# A β-sheet minibinder against a Sulfobacillus acyl dehydratase

The starting design was an 84-residue minibinder that laid a five-stranded sheet across the strands and neighbouring loops of an acyl dehydratase from Sulfobacillus. All structures and effects described here were computed, and none was checked in a binding experiment.

Target sequence: MFDRNFESFNVGDTYISSSRTIRPEDIDIFAEWSGDHYPLHTDETYAKSTRYGERILHGLGTLSISFGLIPLKAPEVIALYGLDHVRFLRPVTIGMAIHVRLVCTNLRHHEQGGIVQVHMTTEDHDGNPLMSAEITMLMRRQS

Starting binder: DLYIVAYYTDADGDDVYVRIEKEDGEYTVSIFKGDDRYEFIASKDEVIAILKAVKESGGEDLSVAIADTDEKDVVKVPIDDENQ

A model of the two together, with the target as the first chain:
């Protein structure tokens, strides 16, 4: 999706990523790296006692993995400019296969490039939404 | 063509995600509420009714993303570099 210059984008452009299956190590790595050791993610006994019944991936872990499924290409991407309206809709569990769906919703000029706004949905293999977010990327203009 | 996503928490505390896609004059509606999934073909009038219900239900939690390929956003071009 973000592997081309600003002028190549059109509102309505879509991208569907490859799938990634969530492993226990993905949760453990995120907890260690981020410092977020909340027991819903890290303690099997505690998580079993909750309505989820098992450890679930951090919402921010889902966001991070989802972004990693989007193709980015230097020097086309200048910066991640913002994230808006992030919602964690369903738990993401070990063994779940996830992918992202992007739709370009807005394009505008910026002094340092072009702003590309997309709606991102993280989905399970059946297409059920797990997470929803709006991404604003600053992209290089062709010059 | 038209792509609409709306999402909110309803008055009962359920997370609701609504997707509406128009392609070649046909509207496909997908509604995800809690564990329930509803997909169907809708008329334009039914889509309007759904959007009204979404607006009334969403309150302050409502978020909507729209992509309309028949009415693209126009990118404004104020490139004057220094220099000019």
């Amino acid at each position: 999706m973000f592997d081309r210059n600003f002028e190549s984008f059109n509102v309505g452009d879509t991208y569907i990523s490859s799938s990634r299956t969530i492993r226990p190590e993905d949760i453990d790595i995120f907890a260690e790296w981020s410092g977020d050791h909340y027991p819903l993610h890290t303690d099997e006994t505690y998580a079993k006692s909750t309505r989820y019944g098992e450890r679930i991936l951090h919402g921010l872990g889902t966001l991070s993995i989802s972004f990693g499924l989007i193709p980015l290409k230097a020097p086309e991407v200048i910066a991640l400019y913002g994230l808006d309206h992030v919602r964690f809709l369903r738990p993401v569990t070990i063994g779940m296969a996830i992918h992202v769906r992007l739709v370009c919703t807005n394009l505008r000029h910026h002094e340092q490039g072009g702003i590309v706004q997309v709606h991102m949905t993280t989905e399970d293999h059946d297409g059920n939404p797990l997470m929803s977010a709006e991404i604003t990327m600053l992209m290089r203009r062709q010059s | 063509d038209l792509y609409i996503v709306a999402y909110y928490t309803d008055a009962d505390g359920d997370d609701v995600y609504v997707r509406i896609e128009k392609e070649d004059g046909e509207y496909t509606v997908s509604i995800f509420k809690g564990d329930d999934r509803y997909e169907f073909i809708a008329s334009k009038d039914e889509v309007i009714a759904i959007l009204k219900a979404v607006k009334e239900s969403g309150g302050e939690d409502l978020s909507v993303a729209i992509a309309d390929t028949d009415e693209k956003d126009v990118v404004k071009v104020p490139i004057d570099d220094e220099n000019q």

On binder strand 1, Y3 and V5 rested against target V103 and H119, while Y7 lay among target H85, R87, H119 and S132. Strand 2 placed Y17 over target L89, T121 and P129, and paired R19 with target E123. On strand 3, F32 covered target N128 and P129, while strand 5 ran past target H85, H119 and T105. Each mutant carried one swap and was compared with the current lead, initially this design.

## Strand 5 and the loop beyond it

The I66->E swap was predicted to impair binding. Binder I66, on strand 5, had only grazed target T105, and the mutant could not be placed reliably on the target. Since its neighbours A65 and A67 faced the target, I66 probably pointed mostly into the binder, where a charge would be costly.

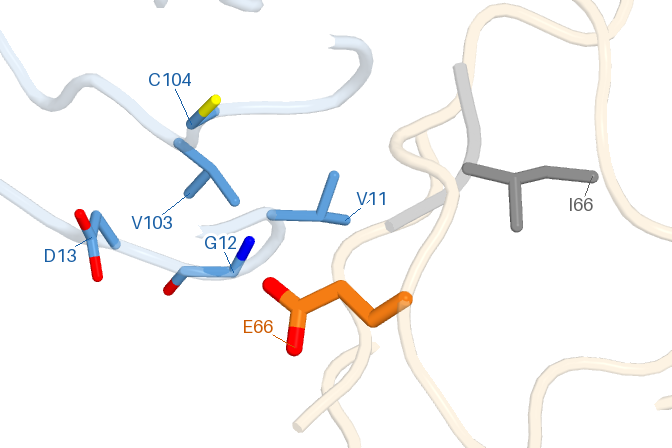
I66->E laid onto the earlier design's pose near target V11, G12, D13, V103 and C104, with the old side chain gray, the new one orange and target residues blue. Here and below, any dashes link polar atoms that lie close in one sampled model; the description keeps to bonds found in a majority of the models.

Affinity was expected to fall with D73->V. This binder loop residue had no consistent contact with the target, yet the valine mutant gave no trustworthy binding mode. The contacts did not explain the loss.

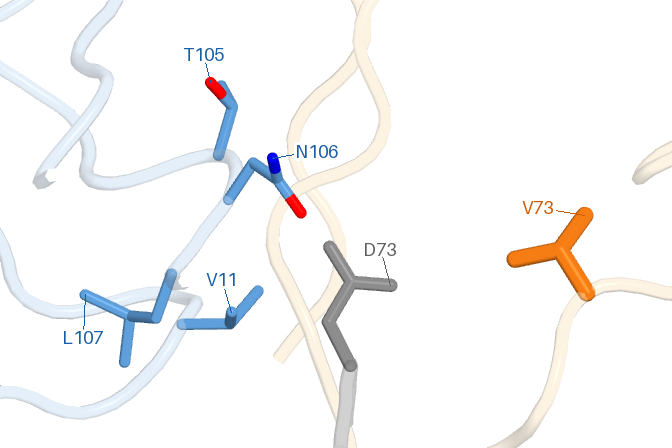
D73->V laid onto the earlier design's pose, with target V11, T105, N106 and L107.

## Strands 1 to 3

F32->L was predicted to impair binding severely. The binder's phenylalanine had covered target N128 and P129, and with leucine the docking became uncertain. Aromatic rings stack well against proline, and a branched side chain may have been a poor substitute for that flat face.

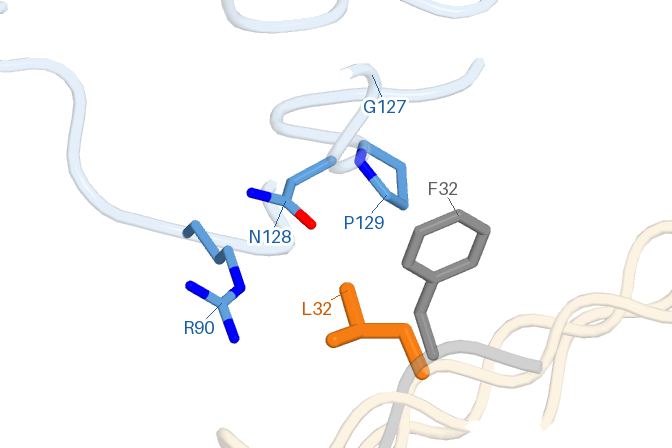
F32->L beside target R90, G127, N128 and P129.

Y7->V was expected to enhance affinity greatly. The tyrosine on strand 1 had touched target H85, R87, H119 and S132 and hydrogen-bonded to the H85 backbone, whereas valine touched only H85 and S132. The binder settled into a new position, in which its D15 formed a salt bridge with target R87, its A65 reached target V103, and its R19 was no longer close to the like charge of target R101. The bulky ring may have kept the sheet from seating well, despite its own contacts. This mutant became the current lead.

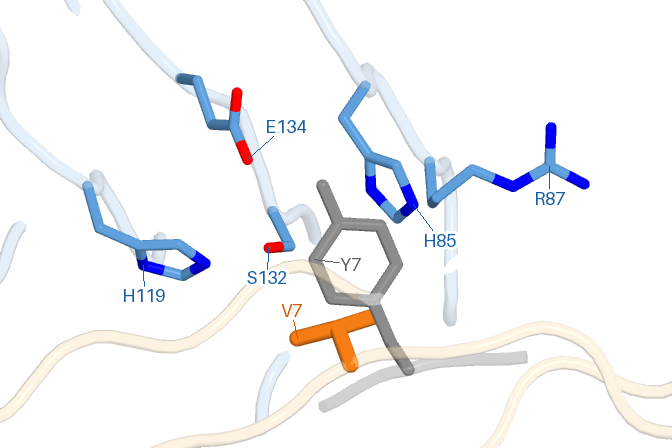
Y7->V among target H85, R87, H119, S132 and E134.

With Y17->L, predicted binding was essentially unchanged. Leucine kept the strand 2 contacts with target L89 and P129 but gave up both the contact and the hydrogen bond with target T121, while binder D35 gained a salt bridge to target R90. Covering the nonpolar pair seemed to matter more than the hydroxyl. The lead kept Y17.

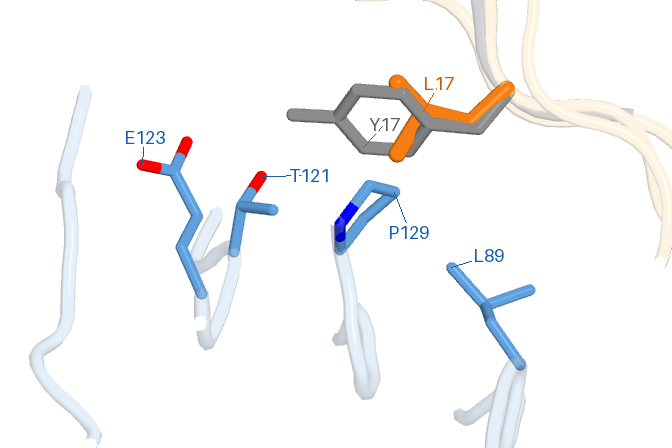
Y17->L with target L89, T121, E123 and P129.

A large reduction in affinity was expected from R19->V. In the current lead, this arginine formed a salt bridge with target E123 and a hydrogen bond to the backbone of target G127. Valine, short and uncharged, made no lasting contact, and the binder moved. Losing this polar anchor was the likely cause.

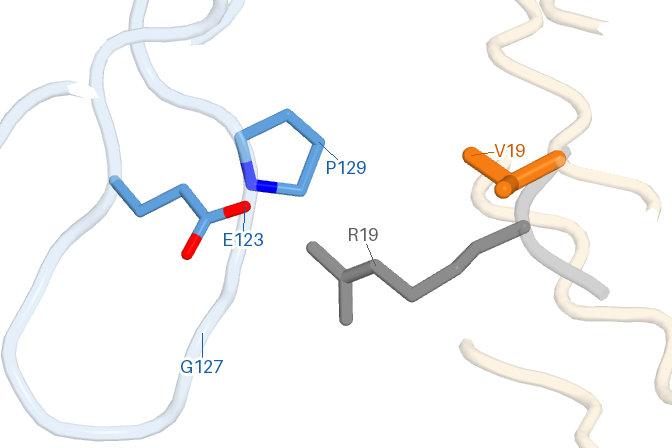
R19->V near target E123, G127 and P129.

F32->L, now made on the lead carrying V7, was again predicted to impair binding sharply. The ring had still been resting on target N128 and P129, and leucine once more left the complex without a dependable arrangement. The change on strand 1 had apparently not eased the need for that ring.

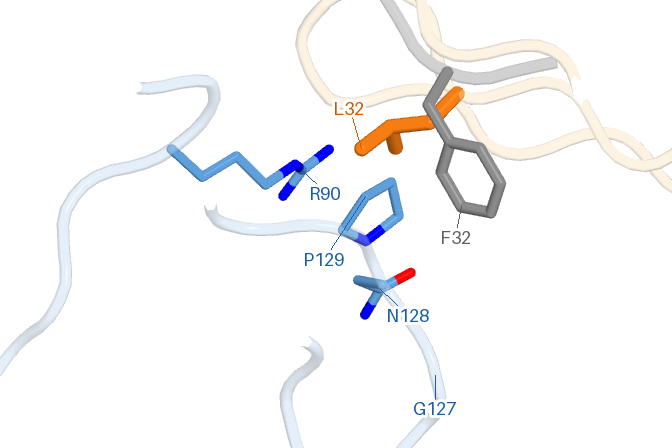
F32->L in the V7 background, with target R90, G127, N128 and P129.

## The two flanks of the sheet

S63->G was expected to reduce affinity substantially. In the current lead, this strand 5 serine touched target H85 and E134 and hydrogen-bonded to target H119 and E134. Glycine only brushed E134, and binder A65 also lost contact with target H119. Removing the side chain probably emptied a polar site, and glycine's flexibility may have loosened the strand.

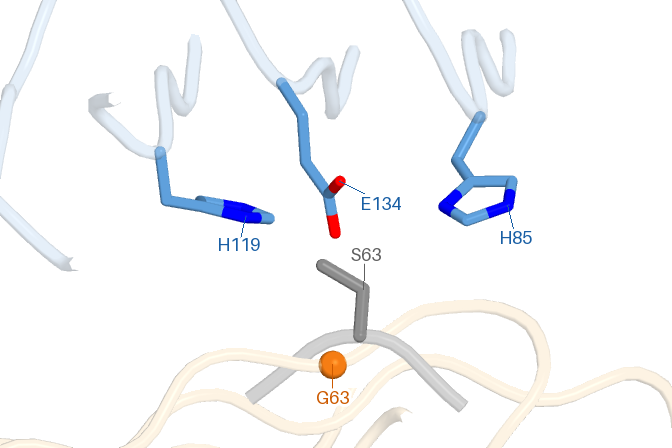
S63->G with target H85, H119 and E134.

Predicted binding suffered heavily with F32->V. Valine still reached target P129 but not N128, and the binder slid so that its R19 lost the hydrogen bond to target G127 and came close to target R101. Together with the leucine mutants, this suggested that the site needed a broad ring and that hydrophobicity alone was insufficient.

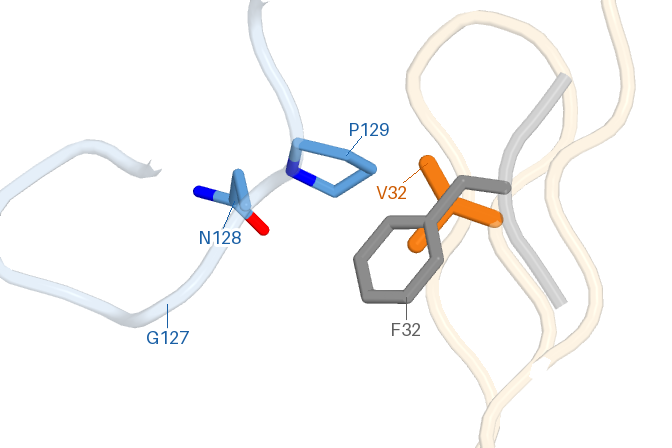
F32->V beside target G127, N128 and P129.

I66->V left the expected affinity about where it was. Isoleucine had skimmed target G12 and V103 in the current lead, and valine did the same while also grazing target C104. Unlike glutamate, it preserved the nonpolar, β-branched character that suits an inward-facing strand position. The swap was not carried forward.

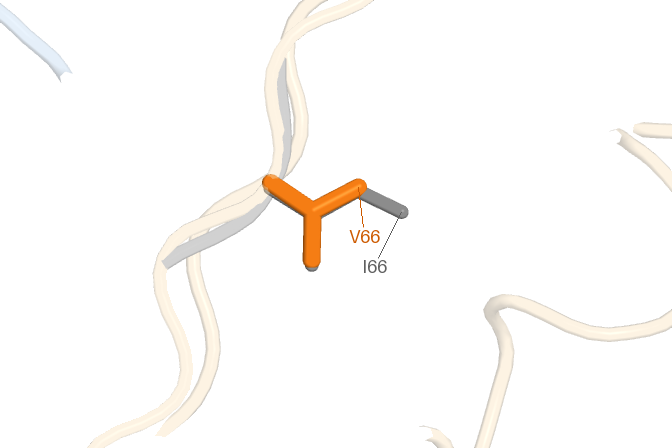
I66->V, with no target residue close enough to be drawn.

The D15->W mutant was predicted to bind more weakly. Both side chains at this strand 2 position lay against target R87 and L89, but tryptophan traded the salt bridge with R87 for a hydrogen bond to the backbone of target F88. The binder also moved, bringing its R19 near target R101. A small acid apparently suited the neighbouring arginine better than a large ring did.

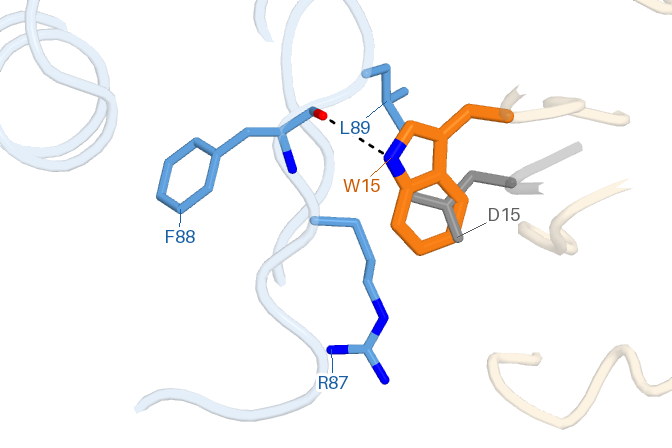
D15->W with target R87, F88 and L89.

R19->N was predicted to impair binding markedly. The arginine's links to target E123 and G127 gave way to a complex that could not be modelled with confidence. Asparagine can donate hydrogen bonds, but like valine it is short and neutral, so reach and positive charge were probably what counted.

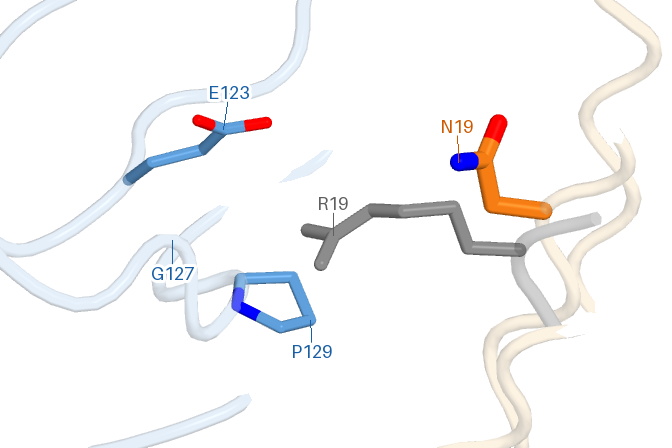
R19->N near target E123, G127 and P129.

No real change in affinity was expected from R37->M. The strand 4 arginine had hydrogen-bonded to target N128 and the backbone of target D126, while methionine only brushed target R90. Salt bridges appeared from binder D35 to target R51 and from binder D61 to target R87. Either these compensated or the original hydrogen bonds were worth little. R37 stayed in the lead.

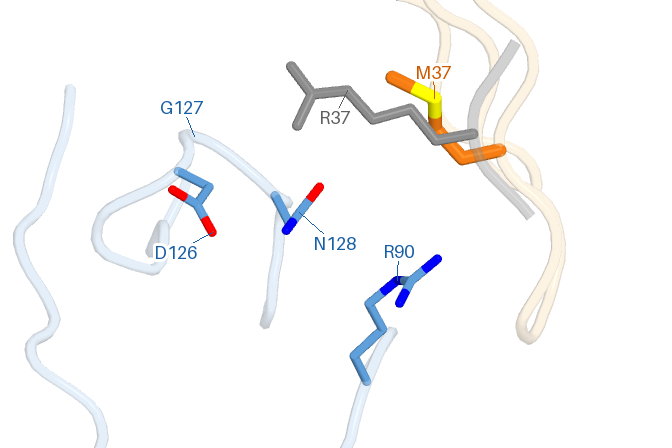
R37->M with target R90, D126, G127 and N128.

A67->P was expected to reduce affinity by a wide margin. The alanine had sat against target G12 and V103, whereas proline held no stable contact. The binder was displaced, and its S63 lost contact with target H85 and the hydrogen bond to target E134. Proline lacks a backbone NH and fits strands poorly, so it probably distorted strand 5.

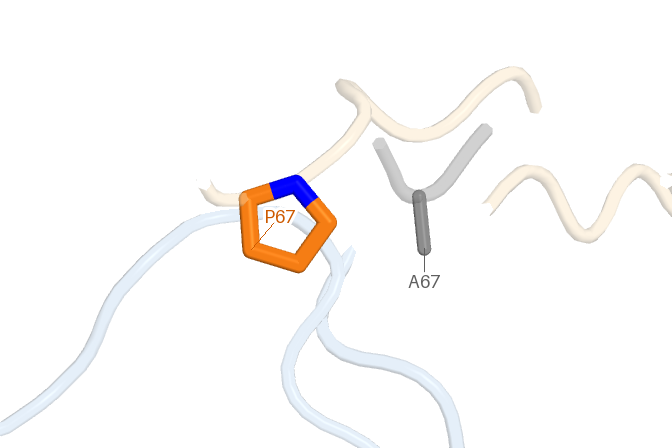
A67->P, with the old binder laid onto the new pose and no target residue close enough to be drawn.

## The N-terminus and the patch around target H85

D61->N had little effect on predicted binding. In the current lead, this loop aspartate hydrogen-bonded to target H85, while the asparagine mutant made a backbone hydrogen bond with target R87. The binder repositioned, with its Y3 leaving target R101 and hydrogen-bonding to target H119. The negative charge at 61 seemed dispensable, and the lead stayed as it was.

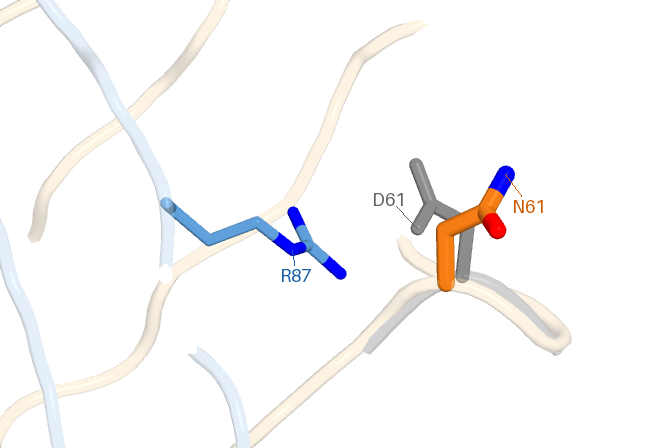
D61->N near target R87, with the old binder laid onto the new pose.

D1->M was predicted to improve binding. The binder's N-terminal aspartate had made no regular contact, but methionine settled against target G12, where the lack of a side chain leaves backbone accessible to a flexible nonpolar group. The binder also moved, bringing its Y3 onto target H119 and its V7 onto target R87, while its D15 lost contact with R87. A similar rearrangement had brought no gain with D61->N, so the new G12 contact or the removal of the charge was the likelier cause. This mutant, carrying M1 and V7, became the current lead.

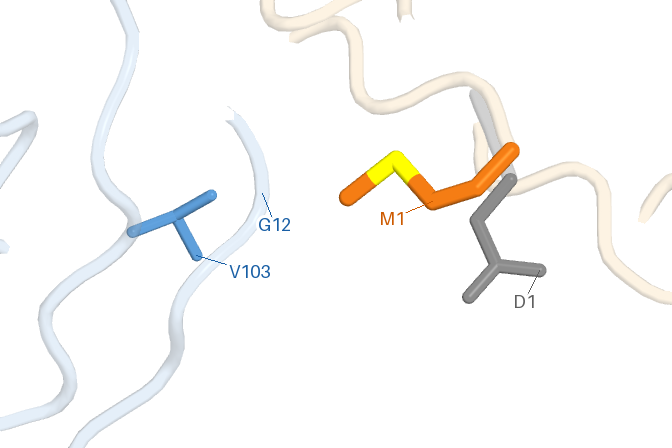
D1->M near target G12 and V103, with the old binder laid onto the new pose.

Affinity was expected to drop with V7->F. Valine touched only target R87 in the current lead, and phenylalanine added target H85 and S132. As with the original tyrosine, wider contact came with a poorer prediction, suggesting that an aromatic ring was too bulky here with or without a hydroxyl.

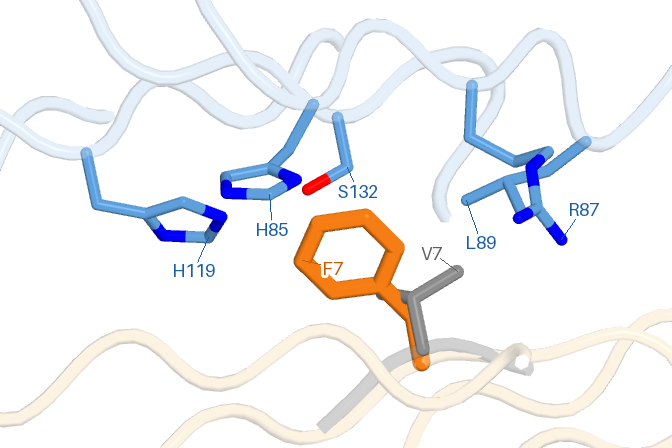
V7->F among target H85, R87, L89, H119 and S132.

S63->H was predicted neither to improve nor to impair binding appreciably. Serine now touched only target H85. Histidine kept that contact and added a hydrogen bond to target E134, while binder T69 lost its contact with target V11. In contrast to glycine, a larger polar side chain appeared to be tolerated, but the swap was not kept.

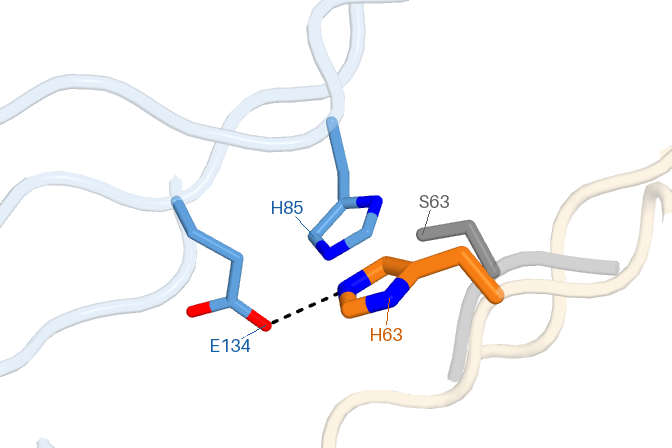
S63->H with target H85 and E134.

## The interface as a whole

The best design combined Y7->V and D1->M. It was predicted to bind far better than the starting design, and its interface was modelled with confidence.

Final binder: MLYIVAVYTDADGDDVYVRIEKEDGEYTVSIFKGDDRYEFIASKDEVIAILKAVKESGGEDLSVAIADTDEKDVVKVPIDDENQ

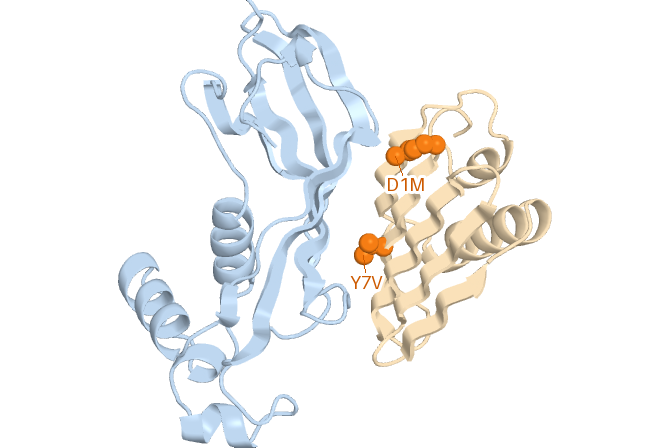
The whole final complex, with the target pale blue, the binder pale orange and the side chains that differ from the start shown as orange spheres.

The predictions favored an aromatic ring at binder position 32 over target N128 and P129, and a long, positively charged side chain at 19 to reach target E123. That arginine remained even though it sat near target R101 again in the final model. They also favored a compact valine at 7 beside target R87, methionine over aspartate at 1 against target G12, and a polar side chain at 63 next to target H85, where serine and histidine both served.

Binder position 17 accepted tyrosine or leucine over target L89 and P129, and 66 accepted isoleucine or valine. Neither the charge at 37 nor the one at 61 appeared essential. Binder Y3, V5 and A65 covered target H119 in the final model but were never varied, so their preferences remained untested.

The predictions argued against aromatic bulk at binder position 7, tryptophan in place of D15, leucine or valine at 32, and short neutral residues at 19. On strand 5 they disfavored glycine at 63, glutamate at 66 and proline at 67, and in the loop beyond it, for unclear reasons, valine at 73.